Researcher: The target is a bacterial VOC family protein.

Target sequence: MRPQPLIAVTDVEASSRWYQQLLGCRSDHGGPAYERLVADGTLILQLHSFDVEHDHGRIGDKNDRPFGNGVLLWFEVDDFDLAMERIERMNAEVVLPRHRNPPPPQEGGPNHWEVWLKDPDGYPVVLSSPDGTADAQWRPASSDRG

Starting minibinder sequence: GIEYKALAIAGDAIVYAKDDDGNVLALAKKPGIYAERLDDPEQREAYDEFVEEATAEIREWLEANS

Modelled complex:
């Protein structure tokens, strides 16, 4: 099984450029109606125009804002410092600045860095570092239980 | 200085404190508060109450651990 989430967007080409800049992924389709974003040979996100009907009809309602209620588009990134550099370069809208989850003094969680963003349509996007990377001595529980 | 921020996102109300360098010093969450429902008096009251209580709690924690 491979997750292949799809979101409806107001401007497919603009959102495609935004996600490519943010994630370092590539377009595998292009055009104003539909996009496939691919990272390392794997489809990671699909973009569909609100304004285009296809065999399944229209997806979503562009007049029903805010979009993405109850959804987080979550991406784990291997190089979180690079992700932060990309965020700054593209001047992405930051909603929660870089922070550890769990926040201090809490322990026992994933112990990774997070940054929360809004995409061009206001969809919540989270980038996180791998588990344990906010604690240099932490190791993953599955690795230790081996 | 320490700056306190409050927002509602993804079904949570959130308060965090950050320093002048942009480091998040503390963060608190309350589930069941939705940004698109903040014009509802009950949601707004719950949000405002959480923001006040969480801000005070974080301030006290930071002072005790400074």
């Amino acid at each position: 099984m491979r997750p292949q989430p799809l979101i409806a967007v107001t401007d497919v080409e603009a959102s495609s450029r935004w996600y490519q800049q943010l994630l370092g992924c590539r377009s595998d389709h292009g055009g104003p109606a539909y996009e496939r974003l691919v990272a390392d040979g794997t489809l990671i996100l699909q973009l569909h125009s609100f304004d285009v009907e296809h065999d399944h009809g229209r997806i979503g309602d562009k007049n029903d804002r805010p979009f993405g209620n109850g959804v987080l588009l979550w991406f784990e990134v291997d190089d979180f410092d690079l992700a932060m550099e990309r965020i700054e370069r593209m001047n992405a809208e930051v909603v929660l600045p870089r922070h550890r989850n769990p926040p201090p003094p809490q322990e026992g969680g994933p112990n990774h860095w997070e940054v929360w963003l809004k995409d061009p349509d206001g969809y919540p996007v989270v980038l996180s570092s791998p588990d344990g990377t906010a604690d240099a001595q932490w190791r993953p529980a599955s690795s230790d239980r081996g | 200085g320490i700056e306190y921020k409050a927002l509602a996102i993804a079904g949570d109300a959130i308060v965090y404190a950050k320093d002048d360098d942009g480091n998040v010093l503390a963060l608190a969450k309350k589930p069941g508060i939705y940004a698109e429902r903040l014009d509802d008096p009950e949601q707004r009251e719950a949000y405002d109450e959480f923001v006040e209580e969480a801000t005070a709690e974080i301030r006290e924690w930071l002072e005790a651990n400074s």

Modeller: Every structure and outcome here is a computed prediction, with nothing measured in a lab.

Researcher: The first step makes A10L and V24Q in the binder's loops, where Ala10 touches target Leu72 and Val24 meets target Pro97 and His99. Would this hurt the binder's grip?

Modeller: Yes, predicted binding is far weaker, and the variant cannot be placed reliably. Crowding by leucine or the polarity of glutamine could be responsible, but this step cannot separate them.

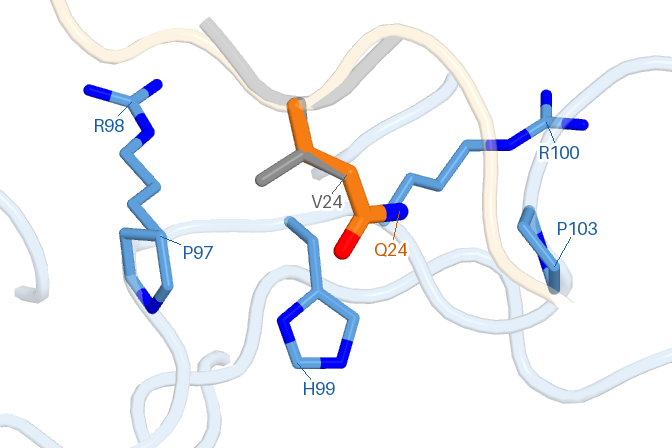
V24Q is overlaid on the earlier design's pose near target Pro97 and His99, with the old side chain gray, the new one orange and target residues blue. Dashes in these pictures mark polar contacts in a single prediction; the text counts only contacts that most of the models share.

Researcher: Ala56, in the binder's helix, has no lasting target contact. Would A56E outcompete the running best?

Modeller: Plausibly not; they look evenly matched in prediction, so the starting design stays. Glutamate also finds no partner, which may explain the tie, although binder Leu27 loses touch with target His99.

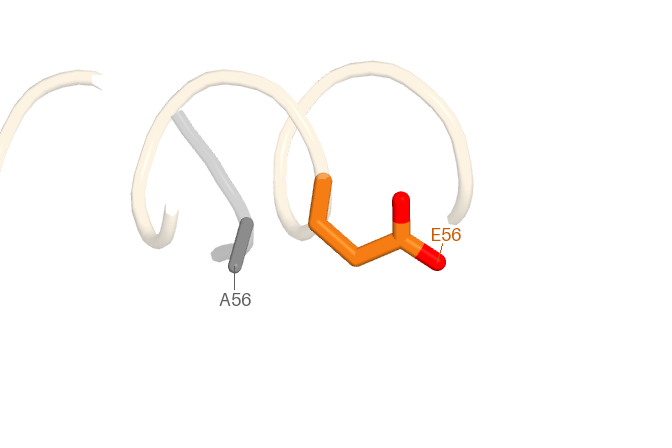
A56E is shown with no target residue close enough to draw.

Researcher: Leu7, on the binder's first strand, lies against target Val95 and Leu96, and binder loop residue Glu36 meets target Pro66. Would L7W with E36Y bind weaker or stronger?

Modeller: Much weaker, by prediction, and no dependable binding arrangement emerges. Either aromatic ring might be too bulky for its site.

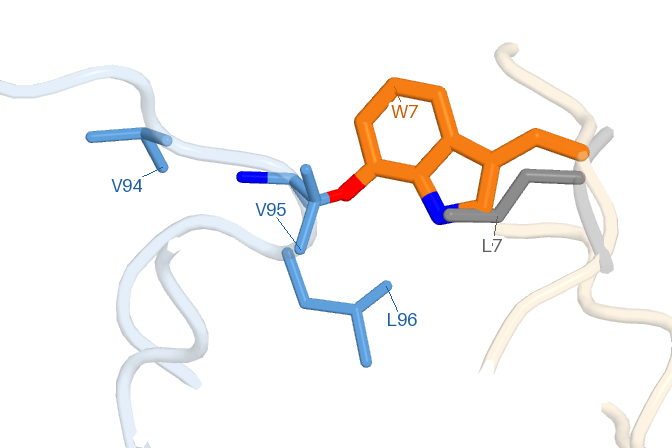
L7W is shown with target Val94, Val95 and Leu96.

Researcher: Lys29, on the binder's third strand, grazes target Trp116. How would you describe the impact of K29R?

Modeller: Positive for predicted binding, so it becomes the running best. Arginine brushes target Leu96 as well as Trp116, while binder Ile9 loses its Trp116 contact. The broad guanidinium group may cover this patch better, though such light contacts are thin evidence.

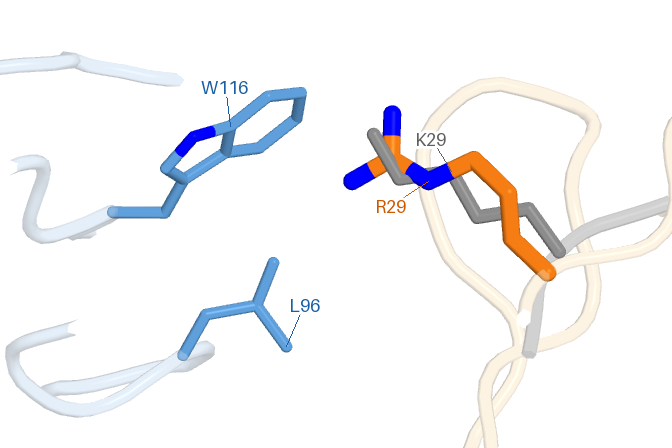
K29R is shown with target Leu96 and Trp116.

Researcher: Neither Asp12 on the binder's second strand nor Ala28 on its third consistently reaches the target. Would D12Q with A28L hurt the grip?

Modeller: No, it is expected to improve, and both substitutions carry forward. Leu28 rests against target Pro105, Gln12 skims target Trp116, and binder Ile9 regains Trp116. Leucine may bury a proline ring that alanine cannot reach, and removing a charge near tryptophan could help, but neither substitution can claim the gain alone.

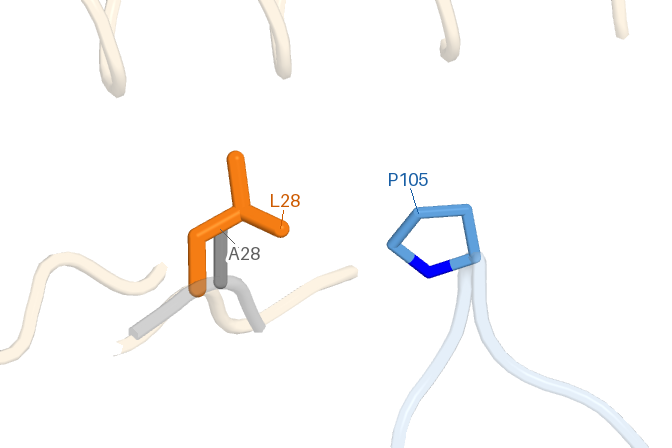
A28L is shown with target Pro105.

Researcher: Asn65, near the end of the binder's helix, makes no sustained target contact. Would N65R outcompete the running best?

Modeller: Plausibly not; predicted binding is about equal, and the running best is unchanged. Arginine forms no lasting contact either, so it probably adds little to the interface.

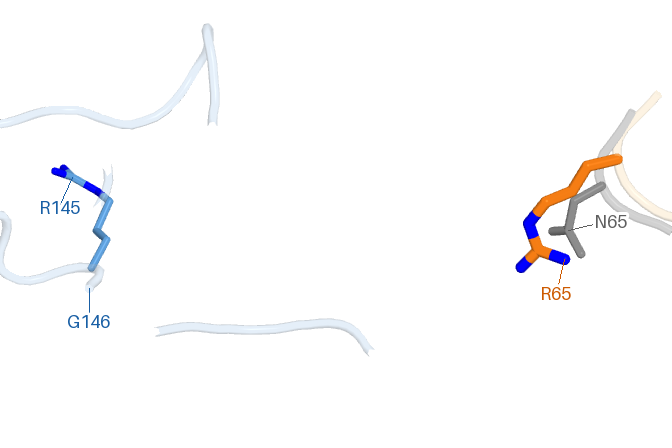
N65R is shown with target Arg145 and Gly146.

Researcher: Leu27, on the binder's third strand, touches target Pro103, and its backbone hydrogen-bonds to that of target Pro104. Would L27K, with N65R at the noncontacting helix position, bind weaker or stronger?

Modeller: Far weaker, the prediction says. Lysine keeps those contacts and even hydrogen-bonds to target His99, while Arg65 stays unengaged. Since N65R alone is neutral, lysine is the likely cause. Partly burying its charge may cost more than the new bond repays.

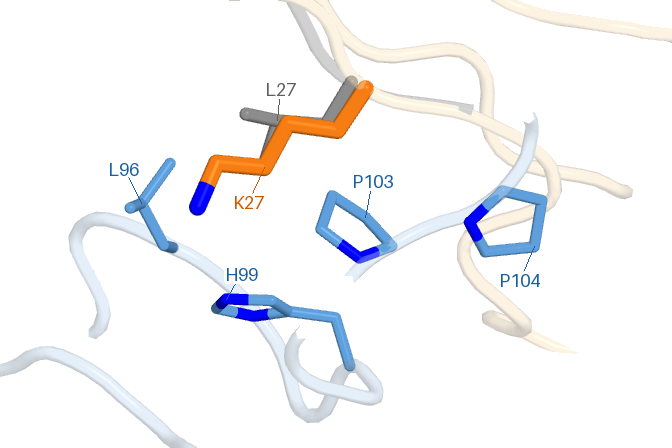
L27K is shown with target Leu96, His99, Pro103 and Pro104.

Researcher: What is the impact of L27M with N65R, replacing that same leucine beside target Pro103 and Pro104?

Modeller: Positive, as modelled, and both join the running best. Met27 keeps the Pro103 contact and backbone bond while adding target Leu96 and His99, and binder Leu25 gains target Trp138. Arg65 remains unengaged, so the benefit probably comes from methionine, whose flexible, nonpolar chain can follow an uneven surface.

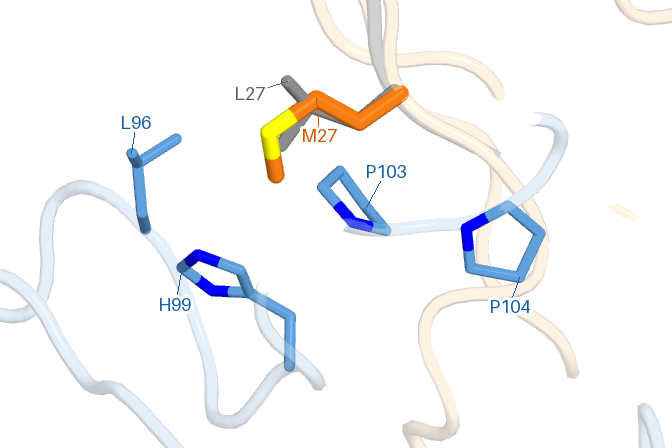
L27M is shown with target Leu96, His99, Pro103 and Pro104.

Researcher: Tyr16, on the binder's second strand, covers target Leu96 and Pro97, next to binder Val24 on Pro97 and His99. Would Y16F with V24L hurt the grip?

Modeller: Yes, predicted binding weakens. Both positions keep their partners, but binder Leu7 loses target Leu96 and binder Leu25 loses target Trp138. The larger leucine or the missing hydroxyl may shift how the sheet sits.

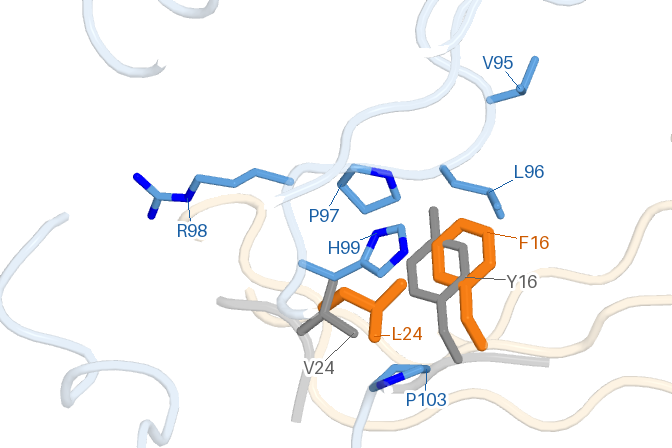
Y16F and V24L are shown with target Leu96, Pro97 and His99.

Researcher: Binder Met27 spans target Leu96, His99 and Pro103, and Trp61 in the binder's helix covers target Pro104 and Pro105. Would M27I with W61F outcompete the running best?

Modeller: No, it is predicted to lose. Ile27 keeps the backbone bond but gives up Leu96, while Phe61 still meets both prolines. Binder Leu7 and Ile9 also lose target Leu96 and Trp116, respectively. Shorter reach at either substituted position could loosen the fit.

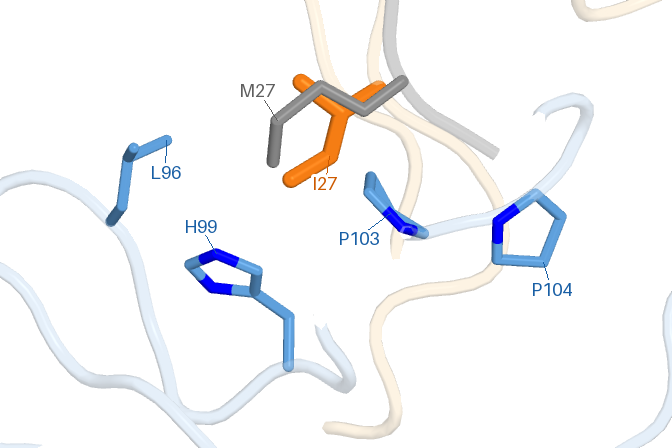
M27I is shown with target Leu96, His99, Pro103 and Pro104.

Researcher: Binder Leu7 meets target Val95 and Leu96, and binder Val24 meets target Pro97 and His99. Would L7F with V24K bind weaker or stronger?

Modeller: Much weaker in prediction, with no trustworthy placement to inspect. A rigid ring at position 7 or a buried charge at 24 might disrupt the fit.

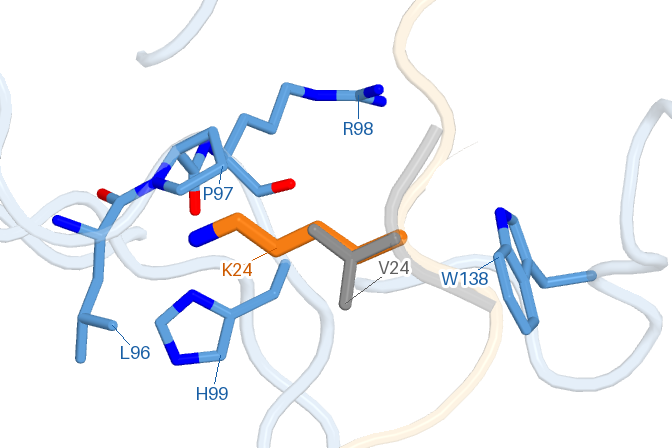
V24K is overlaid on the earlier design's pose near target Pro97, His99 and Trp138.

Researcher: How would you describe L7M alone, at that contact with target Val95 and Leu96?

Modeller: Negative for computed binding. Methionine reaches both residues, but binder Leu25 loses target Trp138. Leucine's branched shape may seat the strand better, so being hydrophobic seems insufficient here.

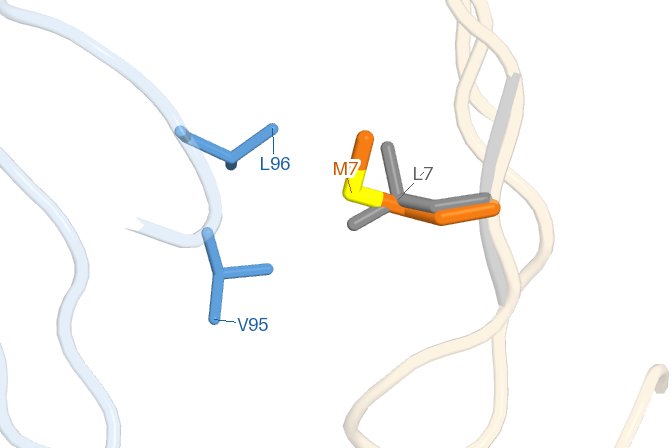
L7M is shown with target Val95 and Leu96.

Researcher: Would V24Q alone hurt the grip, replacing the valine against target Pro97 and His99?

Modeller: Yes, predicted binding falls sharply. Glutamine retains His99 but loses Pro97, and binder Leu7 parts from target Leu96. A longer, polar side chain seems a poor replacement for compact valine against the proline ring. That could also contribute to the first step's result.

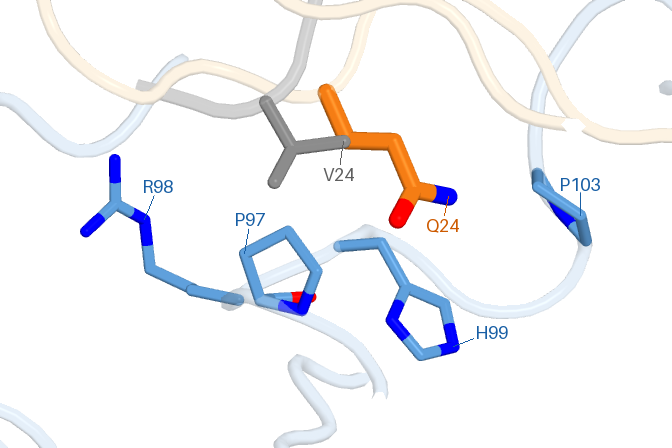
V24Q is shown with target Pro97, Arg98, His99 and Pro103.

Researcher: Leu25, on the binder's third strand, nestles against target Trp138 and Pro140. Would L25F outcompete the running best?

Modeller: No, it is expected to lose by a wide margin. Phenylalanine keeps Trp138 but lets go of Pro140. Its flat ring probably cannot fit against both as leucine does.

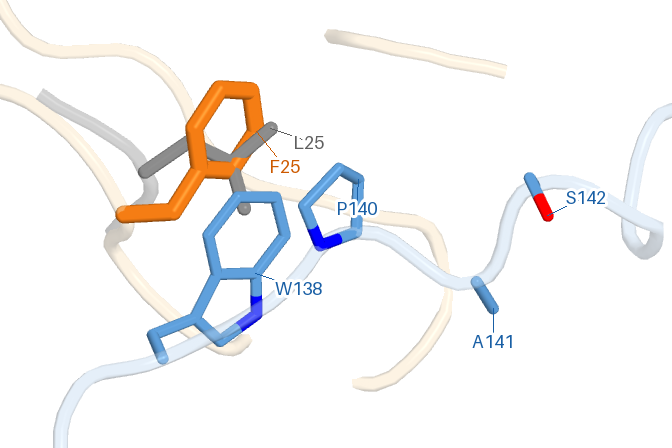
L25F is shown with target Trp138 and Pro140.

Researcher: V24E with L25I changes both neighbours, the valine on target Pro97 and His99 and the leucine on target Trp138 and Pro140. Weaker or stronger?

Modeller: Far weaker, as computed, and the binder's position becomes uncertain. Glutamate may bring charge into a nonpolar contact, and isoleucine branches closer to the backbone than leucine, but their shares of the loss are unknown.

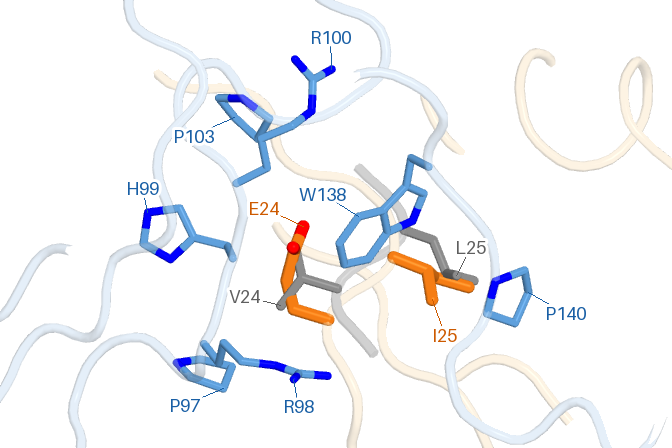
V24E and L25I are shown with target Pro97, His99, Trp138 and Pro140.

Researcher: What impact does Y16H have, where the binder's tyrosine lies across target Leu96 and Pro97?

Modeller: A negative one on predicted binding. His16 touches only Pro97, and binder Leu25 loses target Trp138. The smaller, more polar ring is probably a poorer cover for Leu96.

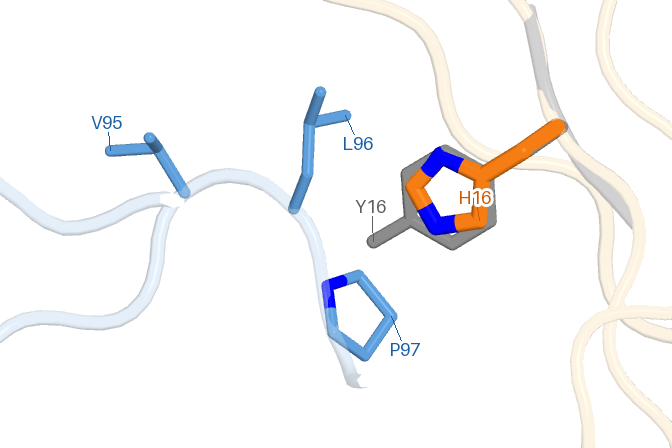
Y16H is shown with target Val95, Leu96 and Pro97.

Researcher: Binder loop residue Asp21 has no regular target partner, whereas Met27 meets target Leu96, His99 and Pro103 and bonds to the Pro104 backbone. Would D21A with M27N hurt the grip?

Modeller: Yes, severely, according to the prediction. Asn27 keeps only Pro103, losing even the backbone bond, and Ala21 stays unengaged. Binder Arg29 settles against target Trp116, but binder Leu7 and Leu25 lose target Leu96 and Trp138, respectively. Short, polar asparagine plausibly suits this surface poorly, though D21A may also matter by altering its loop.

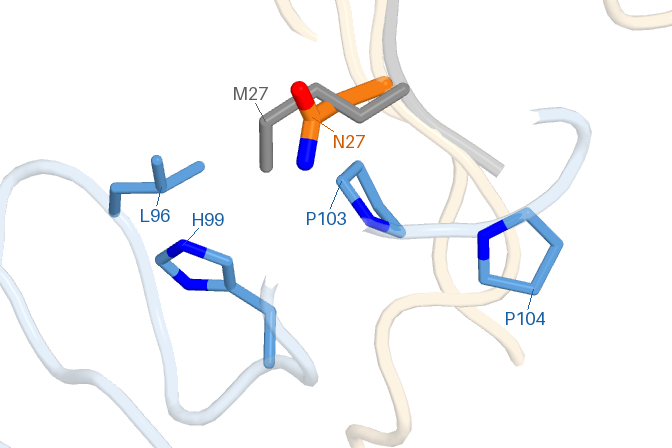
M27N is shown with target Leu96, His99, Pro103 and Pro104.

Researcher: Binder Glu36 leans on target Pro66. Would E36I outcompete the running best?

Modeller: No, its modelled binding is weaker. Isoleucine still touches Pro66, and binder Ala10 gains target Trp116, so the contacts do not explain the loss.

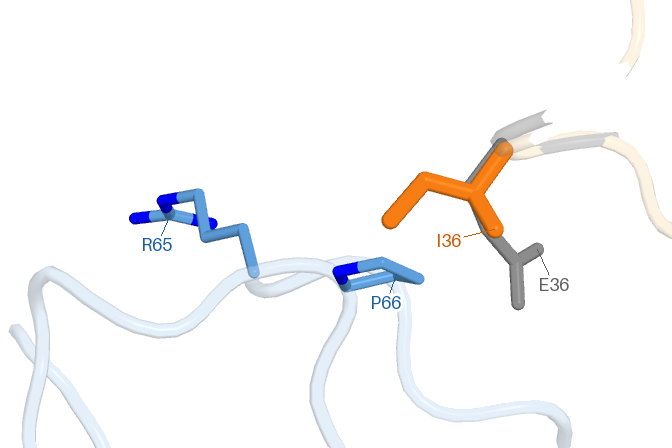
E36I is shown with target Arg65 and Pro66.

Researcher: Binder Val24 sits against target Pro97 and His99, and binder Trp61 against target Pro104 and Pro105. Would V24M with W61L bind weaker or stronger?

Modeller: Much weaker, by prediction. Met24 keeps its partners and adds Pro104, while Leu61 holds only Pro105 and binder Leu25 loses target Trp138. Methionine may crowd the loop, or leucine may lack the broad aromatic face that suits prolines.

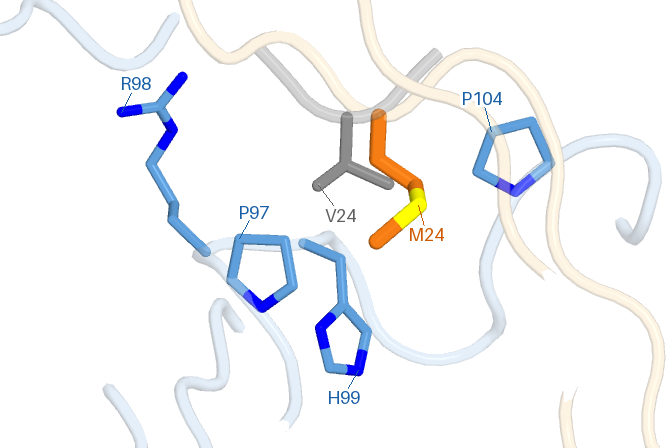
V24M is shown with target Pro97, His99 and Pro104.

Researcher: Which design is best overall?

Modeller: The one carrying D12Q, L27M, A28L, K29R and N65R, with N65R probably a passenger. It is predicted to bind far better than the start, and its interface is modelled with confidence.

Final sequence: GIEYKALAIAGQAIVYAKDDDGNVLAMLRKPGIYAERLDDPEQREAYDEFVEEATAEIREWLEARS

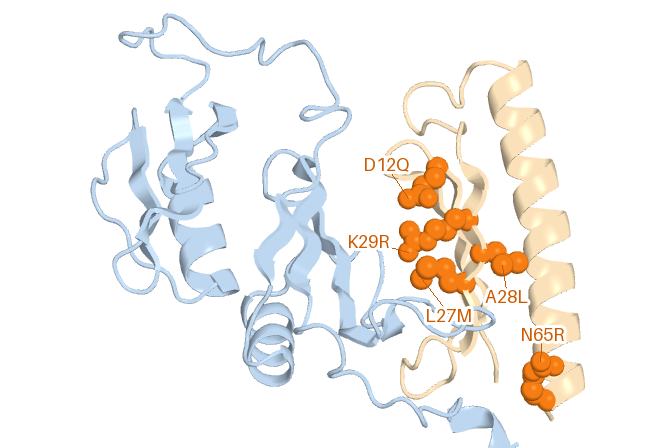
The final complex is shown with the target pale blue, the binder pale orange and side chains that differ from the start as orange spheres.

Researcher: What does this target want from a binder?

Modeller: The predictions favor closely fitted nonpolar contacts, mostly against its proline-rich loops. Binder Leu7, Ile9, Ile14 and Tyr16 cover target Val95, Leu96, Pro97 and Trp116, with leucine preferred over methionine at 7 and tyrosine over histidine at 16. Compact valine at 24 suits target Pro97 and His99, and leucine at 25 fits target Trp138 and Pro140.

At binder position 27, they favor flexible methionine, which reaches target Leu96, His99 and Pro103 while keeping the backbone bond to Pro104. Binder Leu28 and Trp61 cover the adjoining prolines, though neither is varied alone. Arginine is preferred to lysine at 29, and glutamate to isoleucine at 36.

They argue against polar or charged side chains at 24 and 27 and against phenylalanine at 25. Paired substitutions also suggest caution with aromatics at 7, extra bulk at 24 and smaller residues at 61. An added hydrogen bond or contact need not improve predicted binding if the side chain suits its surroundings poorly.